# Side-chain swaps in a minibinder against mouse Josephin-2

The target is Josephin-2 from Mus musculus.

Target sequence: MSQAPEARPSPPSVYHERQRLELCAVHALNNVLQEQLFSQEAADEICKRLAPDSRLNPHRSLLGTGNYDVNVIMAALQGLGLAAVWWDRRRPLSQLALPQVLGLILNLPSPVSLGLLSLPLRRRHWVALRQVDGIYYNLDSKLRAPEALGDEDGVRTFLAAALAQGLCEVLLVVTKEVEEAGCWLNTS

Starting binder: DEDDEEYENSEEVIQILAAALEEMIEQGFSAENFENSSEDEVVEALVKVLNEMYEAQLAKKKKKDRKAYKKAFKKAKRAYVRLIKRLYNIIKSQ

Structure prediction before any mutation:
């Protein structure tokens, strides 16, 4: 029996874009939607629509880093009949009705390090979380493969840790019907 | 100068500087390089990466927009250079 190299299998049927520099918002959109629906060009066209008279677009960084702002993400979702709802960090995560949510997009600090030297700088990084075939995944485009979070308790644990570290913002991706009904929030 | 300080502390300047530093690291710039480099050498390395990023974005611009983009980058580059110098001095004073 010949030796077999150890391989880390990719989860079947989970769509995961790995980050190519400066496009983390586009990757988060495609990863949360589980389909390649947006390109850099599509996101740039959204930026132009949001600020049509500007020769320098305020919704895209000057050097084209992947720092499209939240308005680009919201406009992209709205074009697909979806909505983004800010999660109020003061609420207990037990009130988050995860079955009503298509996915989550987080804005997290991403530290800049030079070997062991941690620089006093943070990039803002967009991250998608999504359930696929009954399992929640961290679809962070910086990861080499999706990270399984498990069931709803696993997601709540992940969100609690991220919120506890600060500077974490959470968008709930929902249908317009769920947004209007408000059923992403458990009132009981 | 209030306008320069406000711009230097803007979220966009911080994000672009962080991205440029990460690109320097991907190109092989290390903690040892930083420790062995003068301020001018770090600035030169940063400016090289910033110019590369600028040229890539400039190539995507329509001809009518290039002049405004060049002007904005020239102004922004001064802010990136000032910020990296402040960071260099903070880090070296530790």
């Amino acid at each position: 029996m010949s030796q077999a190299p150890e391989a880390r299998p990719s989860p079947p049927s989970v769509y995961h874009e790995r980050q190519r520099l400066e496009l983390c918002a586009v990757h988060a959109l495609n990863n949360v939607l589980q389909e390649q629906l947006f390109s850099q060009e599509a996101a740039d066209e959204i930026c132009k629509r949001l600020a049509p008279d500007s020769r320098l677009n305020p919704h895209r960084s000057l050097l084209g880093t992947g720092n499209y702002d939240v308005n680009v993400i919201m406009a992209a979702l709205q074009g697909l009949g979806l909505a983004a709802v800010w999660w109020d960090r003061r609420r207990p995560l037990s009130q988050l009705a995860l079955p009503q949510v298509l996915g989550l997009i987080l804005n997290l600090p991403s530290p800049v390090s030079l070997g062991l030297l941690s620089l006093p700088l943070r990039r803002r990084h967009w991250v998608a979380l999504r359930q696929v075939d009954g399992i929640y995944y961290n679809l962070d485009s910086k990861l080499r493969a999706p990270e399984a979070l498990g069931d709803e308790d696993g997601v709540r644990t992940f969100l609690a840790a991220a919120l506890a570290q600060g500077l974490c913002e959470v968008l709930l991706v929902v249908t317009k019907e769920v947004e209007e009904a408000g059923c992403w929030l458990n009132t009981s | 100068d209030e306008d320069d300080e406000e711009y230097e502390n803007s979220e966009e300047v911080i994000q672009i500087l962080a991205a440029a530093l990460e690109e320097m690291i991907e190109q092989g710039f290390s903690a040892e390089n930083f420790e062995n480099s003068s301020e001018d050498e770090v600035v030169e390395a940063l400016v090289k990466v910033l110019n590369e990023m600028y040229e890539a974005q400039l190539a995507k611009k329509k001809k009518k927009d290039r002049k405004a983009y060049k002007k904005a980058f020239k102004k922004a580059k001064r802010a990136y250079v000032r910020l990296i110098k402040r960071l260099y001095n903070i880090i070296k004073s530790q």

All structures and effects on binding here are a prediction model's presumably reasonable guesses, not measurements.

## Step 1: p.Asn9Leu/p.Gln15Asp/p.Arg78Lys

These swaps fall in binder helices 1, 2 and 5. The starting design has no reliable placement on the target, so the old residues have no contacts to assign.

The variant ranks about the same and is no easier to place. The starting design remains the template, the best design so far, on which the next step builds.

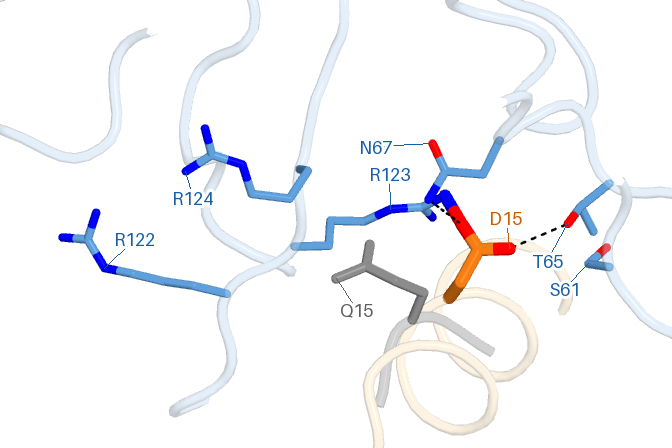
Binder swap p.Gln15Asp, with the old side chain in gray, the new one in orange, and target residues including Asn67, Arg123 and Arg124 in blue. Here and below, any dashes link polar atoms that lie close in one sampled model; the text follows the consensus of the predictions, so the two can differ.

## Step 2: p.Ile25Glu/p.Lys61Tyr/p.Ala76Leu

The binder's Ile25 lies in helix 2, Lys61 in a loop and Ala76 in helix 5, all still without defined partners.

Predicted affinity is far higher, and this design becomes the template. Glu25 rests against target Leu114 and hydrogen-bonds to the backbone of Gly115. Tyr61 meets target Leu56, while Leu76 touches target Leu62 and Leu63. Covering these loop leucines with nonpolar surface plausibly settles the binder, though no single swap can take the credit.

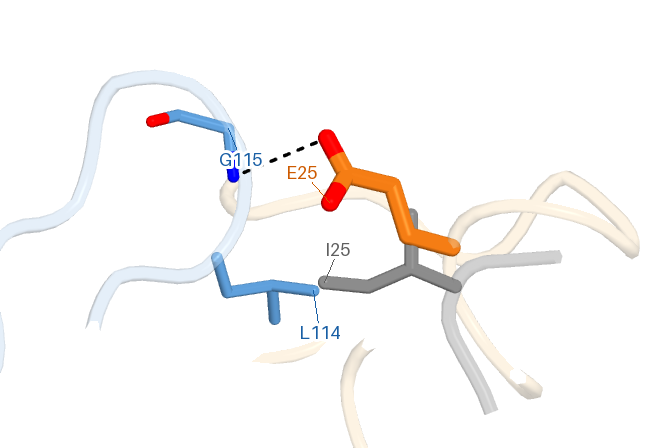
Swap p.Ile25Glu beside target Leu114 and Gly115, with the old binder superimposed on the new pose.

## Step 3: p.Glu25Leu/p.Tyr69Met/p.Leu76Ser/p.Leu83Ile

Binder Glu25 and Leu76 make the contacts just described. In helix 5, Tyr69 touches target Leu56 and Leu62 and hydrogen-bonds to the latter's backbone, while Leu83 grazes target Leu121.

This design ranks far lower and is dropped. It can no longer be placed reliably. The likely cause is that leucine and methionine side chains cannot make the old hydrogen bonds, and serine offers little nonpolar surface.

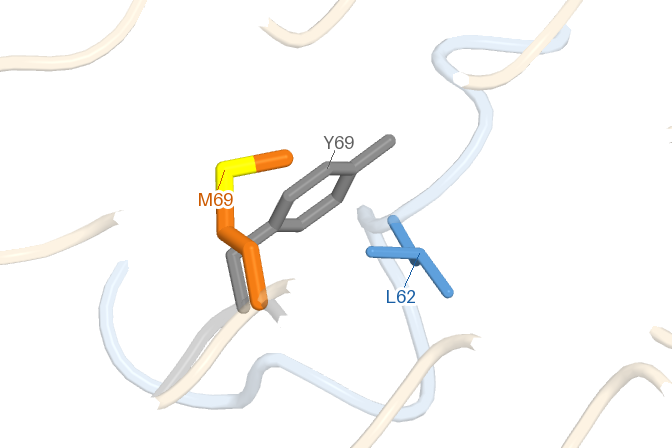
Swap p.Tyr69Met with target Leu62, the old binder overlaid on the new pose.

## Step 4: p.Glu35Leu/p.Gln57Glu

Glu35, in binder helix 3, only brushes target Leu117. Gln57, in helix 4, hydrogen-bonds to target Arg60 and lies against Leu63 and Gly64.

The pair ranks higher and is carried forward. Leu35 now packs against target Leu117, and Glu57 forms a salt bridge with target Arg60 while still touching Leu63. Either could explain the gain, since one matches leucine with leucine and the other pairs opposite charges. Elsewhere, binder Glu11 gains a hydrogen bond to the backbone of target Arg124.

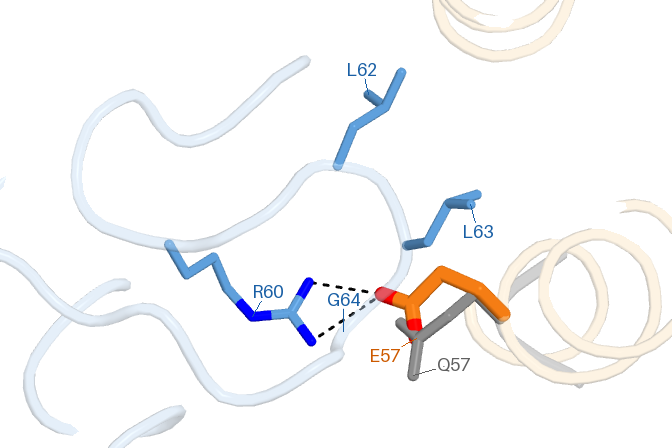
Swap p.Gln57Glu with target Arg60, Leu62, Leu63 and Gly64.

## Step 5: p.Ile14Trp/p.Gln15Asp/p.Asp65Tyr/p.Tyr69Gln

In binder helix 2, Ile14 touches target Leu121 and Arg123. Gln15 lies against target Asn67 and Arg123, hydrogen-bonding to Arg123 and the Arg124 backbone. In helix 5, Asp65 forms a salt bridge with target Arg55, and Tyr69 holds target Leu56 and Leu62.

The template stays, because predicted affinity is far lower. No dependable pose remains to inspect. Tryptophan may crowd its site, while the helix 5 swaps remove a charge and an aromatic ring that probably help.

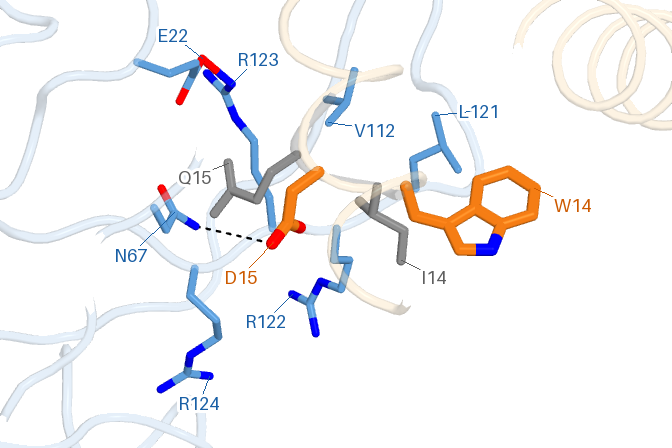
Swaps p.Gln15Asp and p.Ile14Trp among target residues including Asn67, Leu121, Arg123 and Arg124.

## Step 6: p.Gln15Asn/p.Leu87Val/p.Ile90Glu

Binder Gln15 reaches target Asn67, Arg123 and Arg124. In helix 5, Leu87 touches target Pro120 and Leu121, and Ile90 touches the same proline.

The ranking hardly moves, leaving the template in place. Asn15 hydrogen-bonds to target Asn67 and Arg123 but loses the Arg124 backbone, perhaps an even trade. Val87 and Glu90 keep their predecessors' partners.

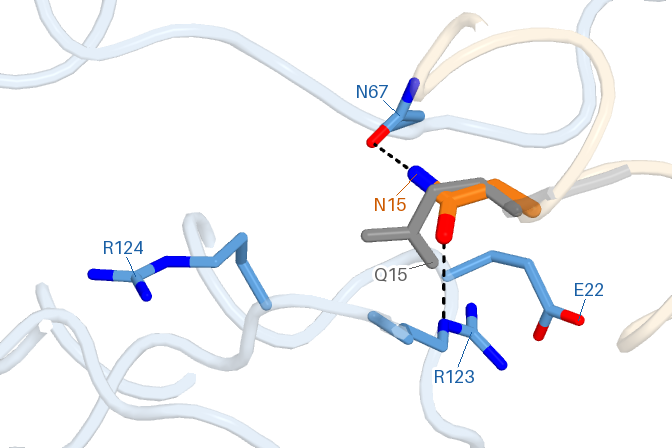
Swap p.Gln15Asn with target Glu22, Asn67, Arg123 and Arg124.

## Step 7: p.Gln15Asn/p.Leu87Val

The same swaps at binder Gln15, by target Arg123, and binder Leu87, on target Pro120 and Leu121, now come with Ile90 left alone.

Predicted affinity is essentially unchanged, and neither swap is kept. Asn15 again bonds to target Asn67 and Arg123, and Val87 retains the old packing partners. Comparison with step 6 suggests that isoleucine and glutamate serve about equally at position 90.

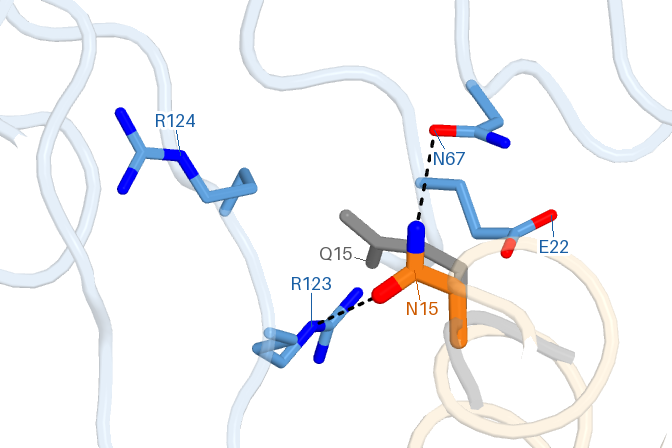
Target Glu22, Asn67, Arg123 and Arg124 around the p.Gln15Asn swap.

## Step 8: p.Gln15Asn/p.Leu87Val/p.Ile91Val

That pair is joined by a swap at binder Ile91, which touches target Leu119 and Pro120 from helix 5.

This variant ranks level with the template, which stays. Val91 shifts to target Leu117, Val87 adds target Leu119, and Asn15 bonds as in step 7. The smaller side chains seem to redistribute the packing without improving it.

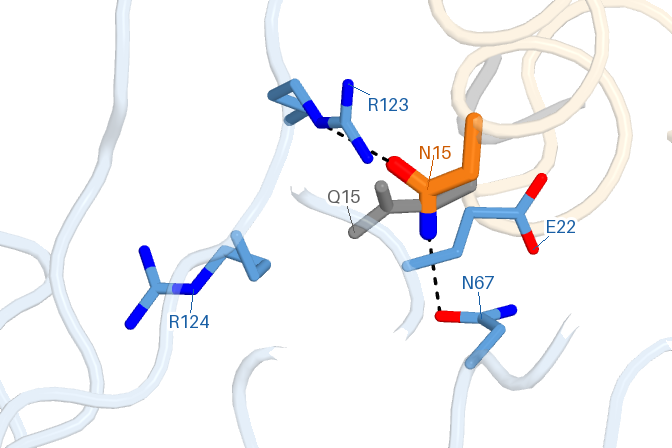
Binder swap p.Gln15Asn shown against target Glu22, Asn67, Arg123 and Arg124.

## Step 9: p.Asn89Arg/p.Ile90Glu

In binder helix 5, Asn89 has no consistent partner, and Ile90 leans on target Pro120.

There is no appreciable change in rank, so the swaps are set aside. Arg89 finds no lasting contact either. Glu90 still touches the proline, which apparently does not require a hydrophobic residue there.

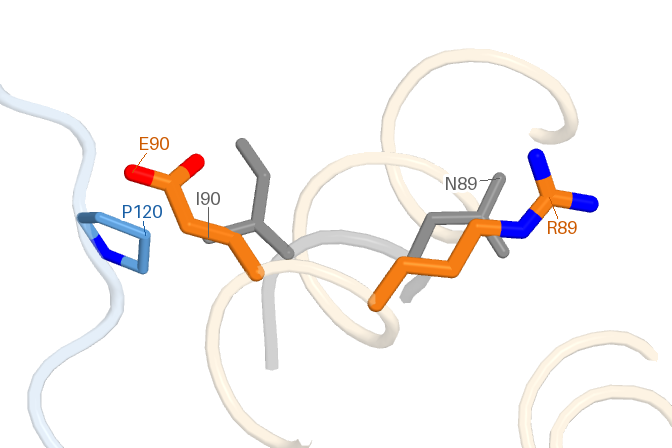
Swaps p.Ile90Glu and p.Asn89Arg with target Pro120.

## Step 10: p.Glu11Tyr/p.Tyr54Leu/p.Leu76Trp/p.Ile91Met

Binder Glu11 touches target Arg123 and Arg124 and bonds to the latter's backbone. Tyr54, in helix 4, skims target Leu63. Leu76 sits on target Leu62, and Ile91 on target Leu119 and Pro120.

The result probably ranks lower and is not adopted. Tyr11 touches target Arg124 without the hydrogen bond. Leu54 meets target Leu63, Trp76 target Pro58 and Leu62, and Met91 target Leu117 and Leu119. Binder Glu12 also loses its bond to the backbone of target Leu62, so the added bulk may be nudging helix 2 out of position.

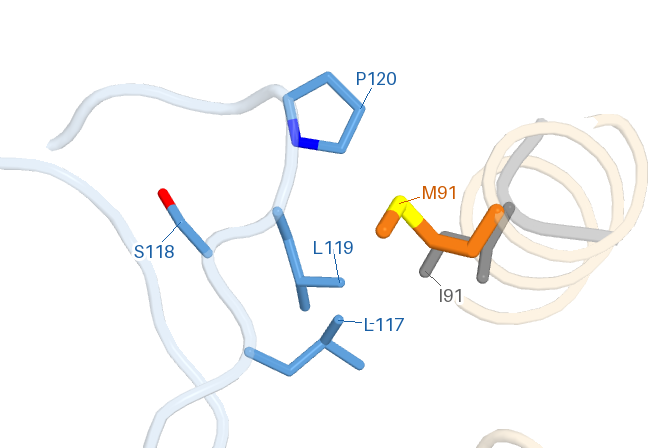
Swap p.Ile91Met beside target Leu117, Ser118, Leu119 and Pro120.

## Step 11: p.Met53Lys/p.Ile91Val

Met53, in binder helix 4, contacts target Leu63, and Ile91 contacts target Leu119 and Pro120.

Predicted affinity holds steady, and the template is retained. Lys53 touches target Leu63 and Thr65, its long carbon chain presumably standing in for methionine. Val91 again moves to target Leu117.

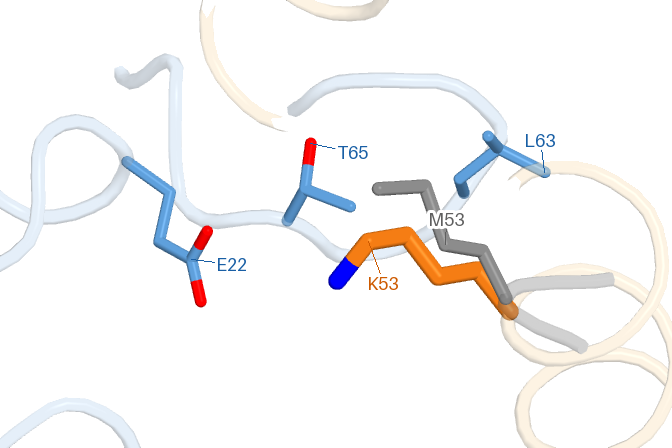
Swap p.Met53Lys with target Glu22, Leu63 and Thr65.

## Step 12: p.Met53Lys/p.Leu87Val/p.Ile90Glu/p.Ile91Val

Binder Met53 rests on target Leu63, while Leu87, Ile90 and Ile91 together cover the target stretch from Leu119 to Leu121.

The combination ranks higher and becomes the template. Lys53 and Glu90 keep the old partners. Val87 spans target Leu119, Pro120 and Leu121, and Val91 touches target Leu117 and Pro120. Binder Leu17 gains target Leu121. Like charges also separate: binder Glu22 from target Glu22, and binder Lys60 from target Arg60.

Each swap has already appeared in a variant with unchanged rank. The benefit therefore seems to depend on combining them, perhaps through a small adjustment of the whole pose.

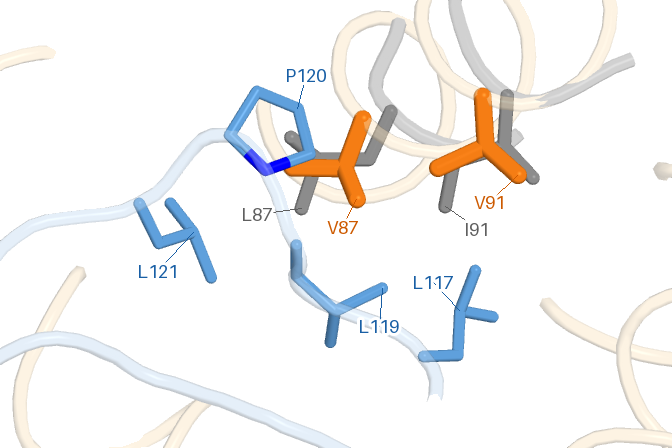
Swaps p.Leu87Val and p.Ile91Val against target Leu117, Leu119, Pro120 and Leu121.

## Step 13: p.Gln15Asn/p.Ile16Thr/p.Glu22Asp/p.Lys53Leu

Binder Gln15 bonds to target Arg123 and the Arg124 backbone. Ile16 and Lys53 both touch target Leu63, and binder Glu22 just reaches target Arg20 and Leu21.

Predicted affinity is lower, so the swaps are discarded. Asn15 bonds to target Asn67 and the Arg124 backbone but loses Arg123. Leu53 keeps target Leu63, whereas Thr16 leaves it for target Ser61 and Asn67. Asp22 sits near the target's Glu22. Since Asn15 is tolerated in earlier steps, lost nonpolar packing and charge repulsion are the likelier causes, though neither is isolated.

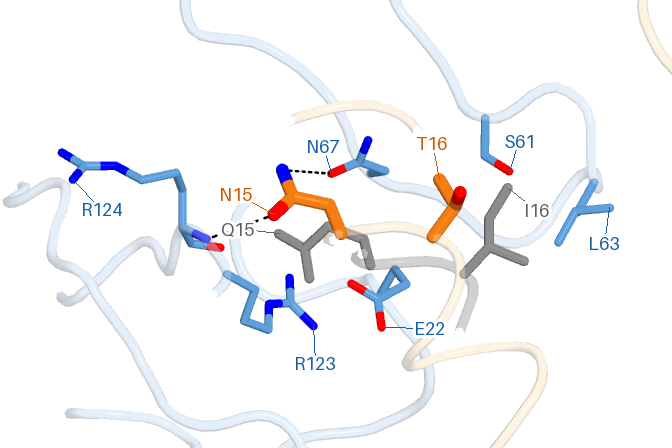
Swaps p.Gln15Asn and p.Ile16Thr with target residues including Ser61, Leu63, Asn67 and Arg123.

## Step 14: p.Lys64Glu/p.Val87Leu

Lys64, in binder helix 5, makes no persistent contact. Val87 covers target Leu119, Pro120 and Leu121.

The variant ranks alongside the template and does not replace it. Glu64 only grazes target Arg55, and Leu87 touches target Leu119 and Pro120. Either aliphatic residue appears to suit position 87.

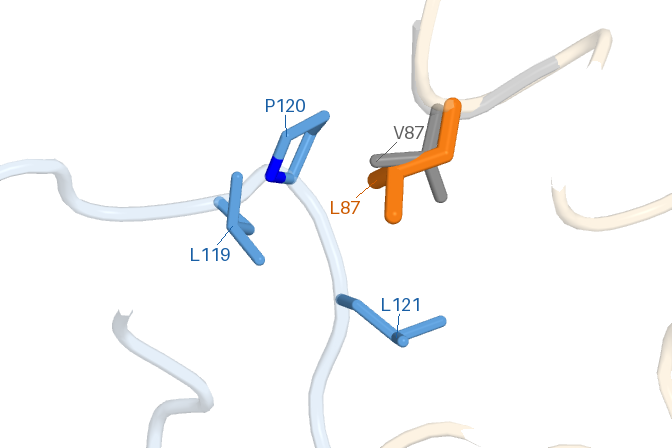
Swap p.Val87Leu with target Leu119, Pro120 and Leu121.

## Step 15: p.Glu11Met/p.Ala19Tyr/p.Glu57Tyr

In binder helix 2, Glu11 touches target Arg124, and Ala19 target Glu22. Glu57 has its salt bridge to target Arg60 and lies on Leu63.

Little changes in predicted affinity, and the template stands. Met11 touches target Arg123 and Arg124, and Tyr19 target Glu22 and Thr65. Tyr57 hydrogen-bonds to target Arg60 and covers Leu63 and Gly64. The added packing may offset the lost salt bridge.

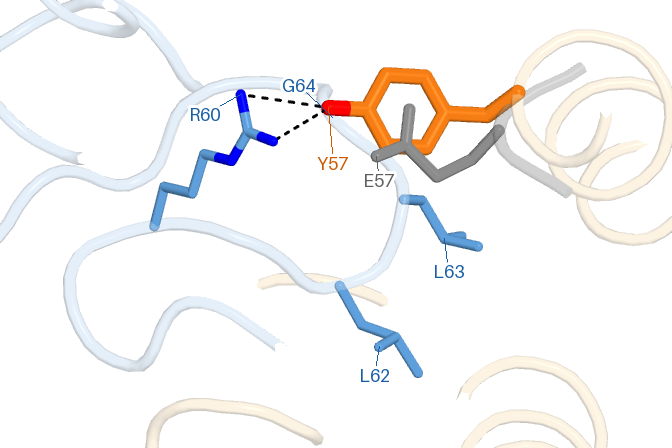
Swap p.Glu57Tyr beside target Arg60, Leu62, Leu63 and Gly64.

## Step 16: p.Ala31Ser/p.Glu90Lys

Ala31, in binder helix 3, touches target Leu117, and Glu90 touches target Pro120.

The design ranks about the same and is not kept. Both new residues retain those partners. Serine is probably small enough to fit, and the charge at position 90 seems to matter little.

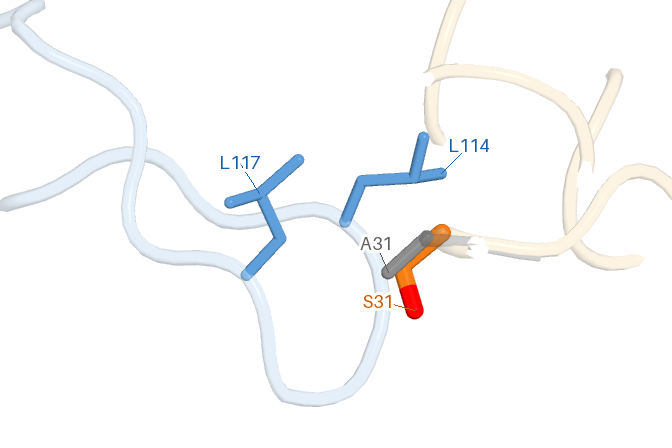
Swap p.Ala31Ser with target Leu114 and Leu117.

## The final design

The best design is the template from step 12, which carries the swaps of steps 2, 4 and 12. It ranks far higher than the start and has a confidently predicted interface.

Final binder: DEDDEEYENSEEVIQILAAALEEMEEQGFSAENFLNSSEDEVVEALVKVLNEKYEAELAKYKKKDRKAYKKAFKKLKRAYVRLIKRVYNEVKSQ

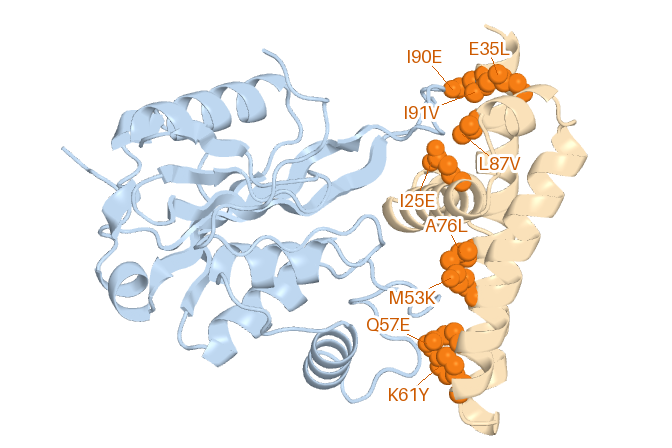
The whole final complex, with the target in pale blue, the binder in pale orange, and side chains that differ from the start as orange spheres.

## What Josephin-2 wants from a binder

The predictions favor nonpolar cover for two leucine-rich target loop segments. Around target Leu56, Leu62 and Leu63, the binder supplies aromatic Tyr61, Tyr69 and Phe73 and aliphatic Ile16, Leu50 and Leu76. Along target Leu114 to Leu121, it supplies Phe29, Phe34 and aliphatic residues at 14, 17, 35, 83, 87 and 91, with valine sufficient at the last two.

The favored designs add polar anchors. Binder Glu12, Glu25 and Tyr69 hydrogen-bond to the target backbone, an amide at 15 engages target Arg123, and position 57 offers target Arg60 a salt bridge or hydrogen bond. Position 90 tolerates either charge, and 53 accepts methionine or lysine.

The predictions disfavor combinations that replace binder Tyr69, put small polar residues at 16 or 76, remove the hydrogen bond at 25, or bring an acid close to target Glu22. Tryptophan at 14, and probably at 76, is also suspect. Because these swaps all come in groups, each warning about a single position remains an inference.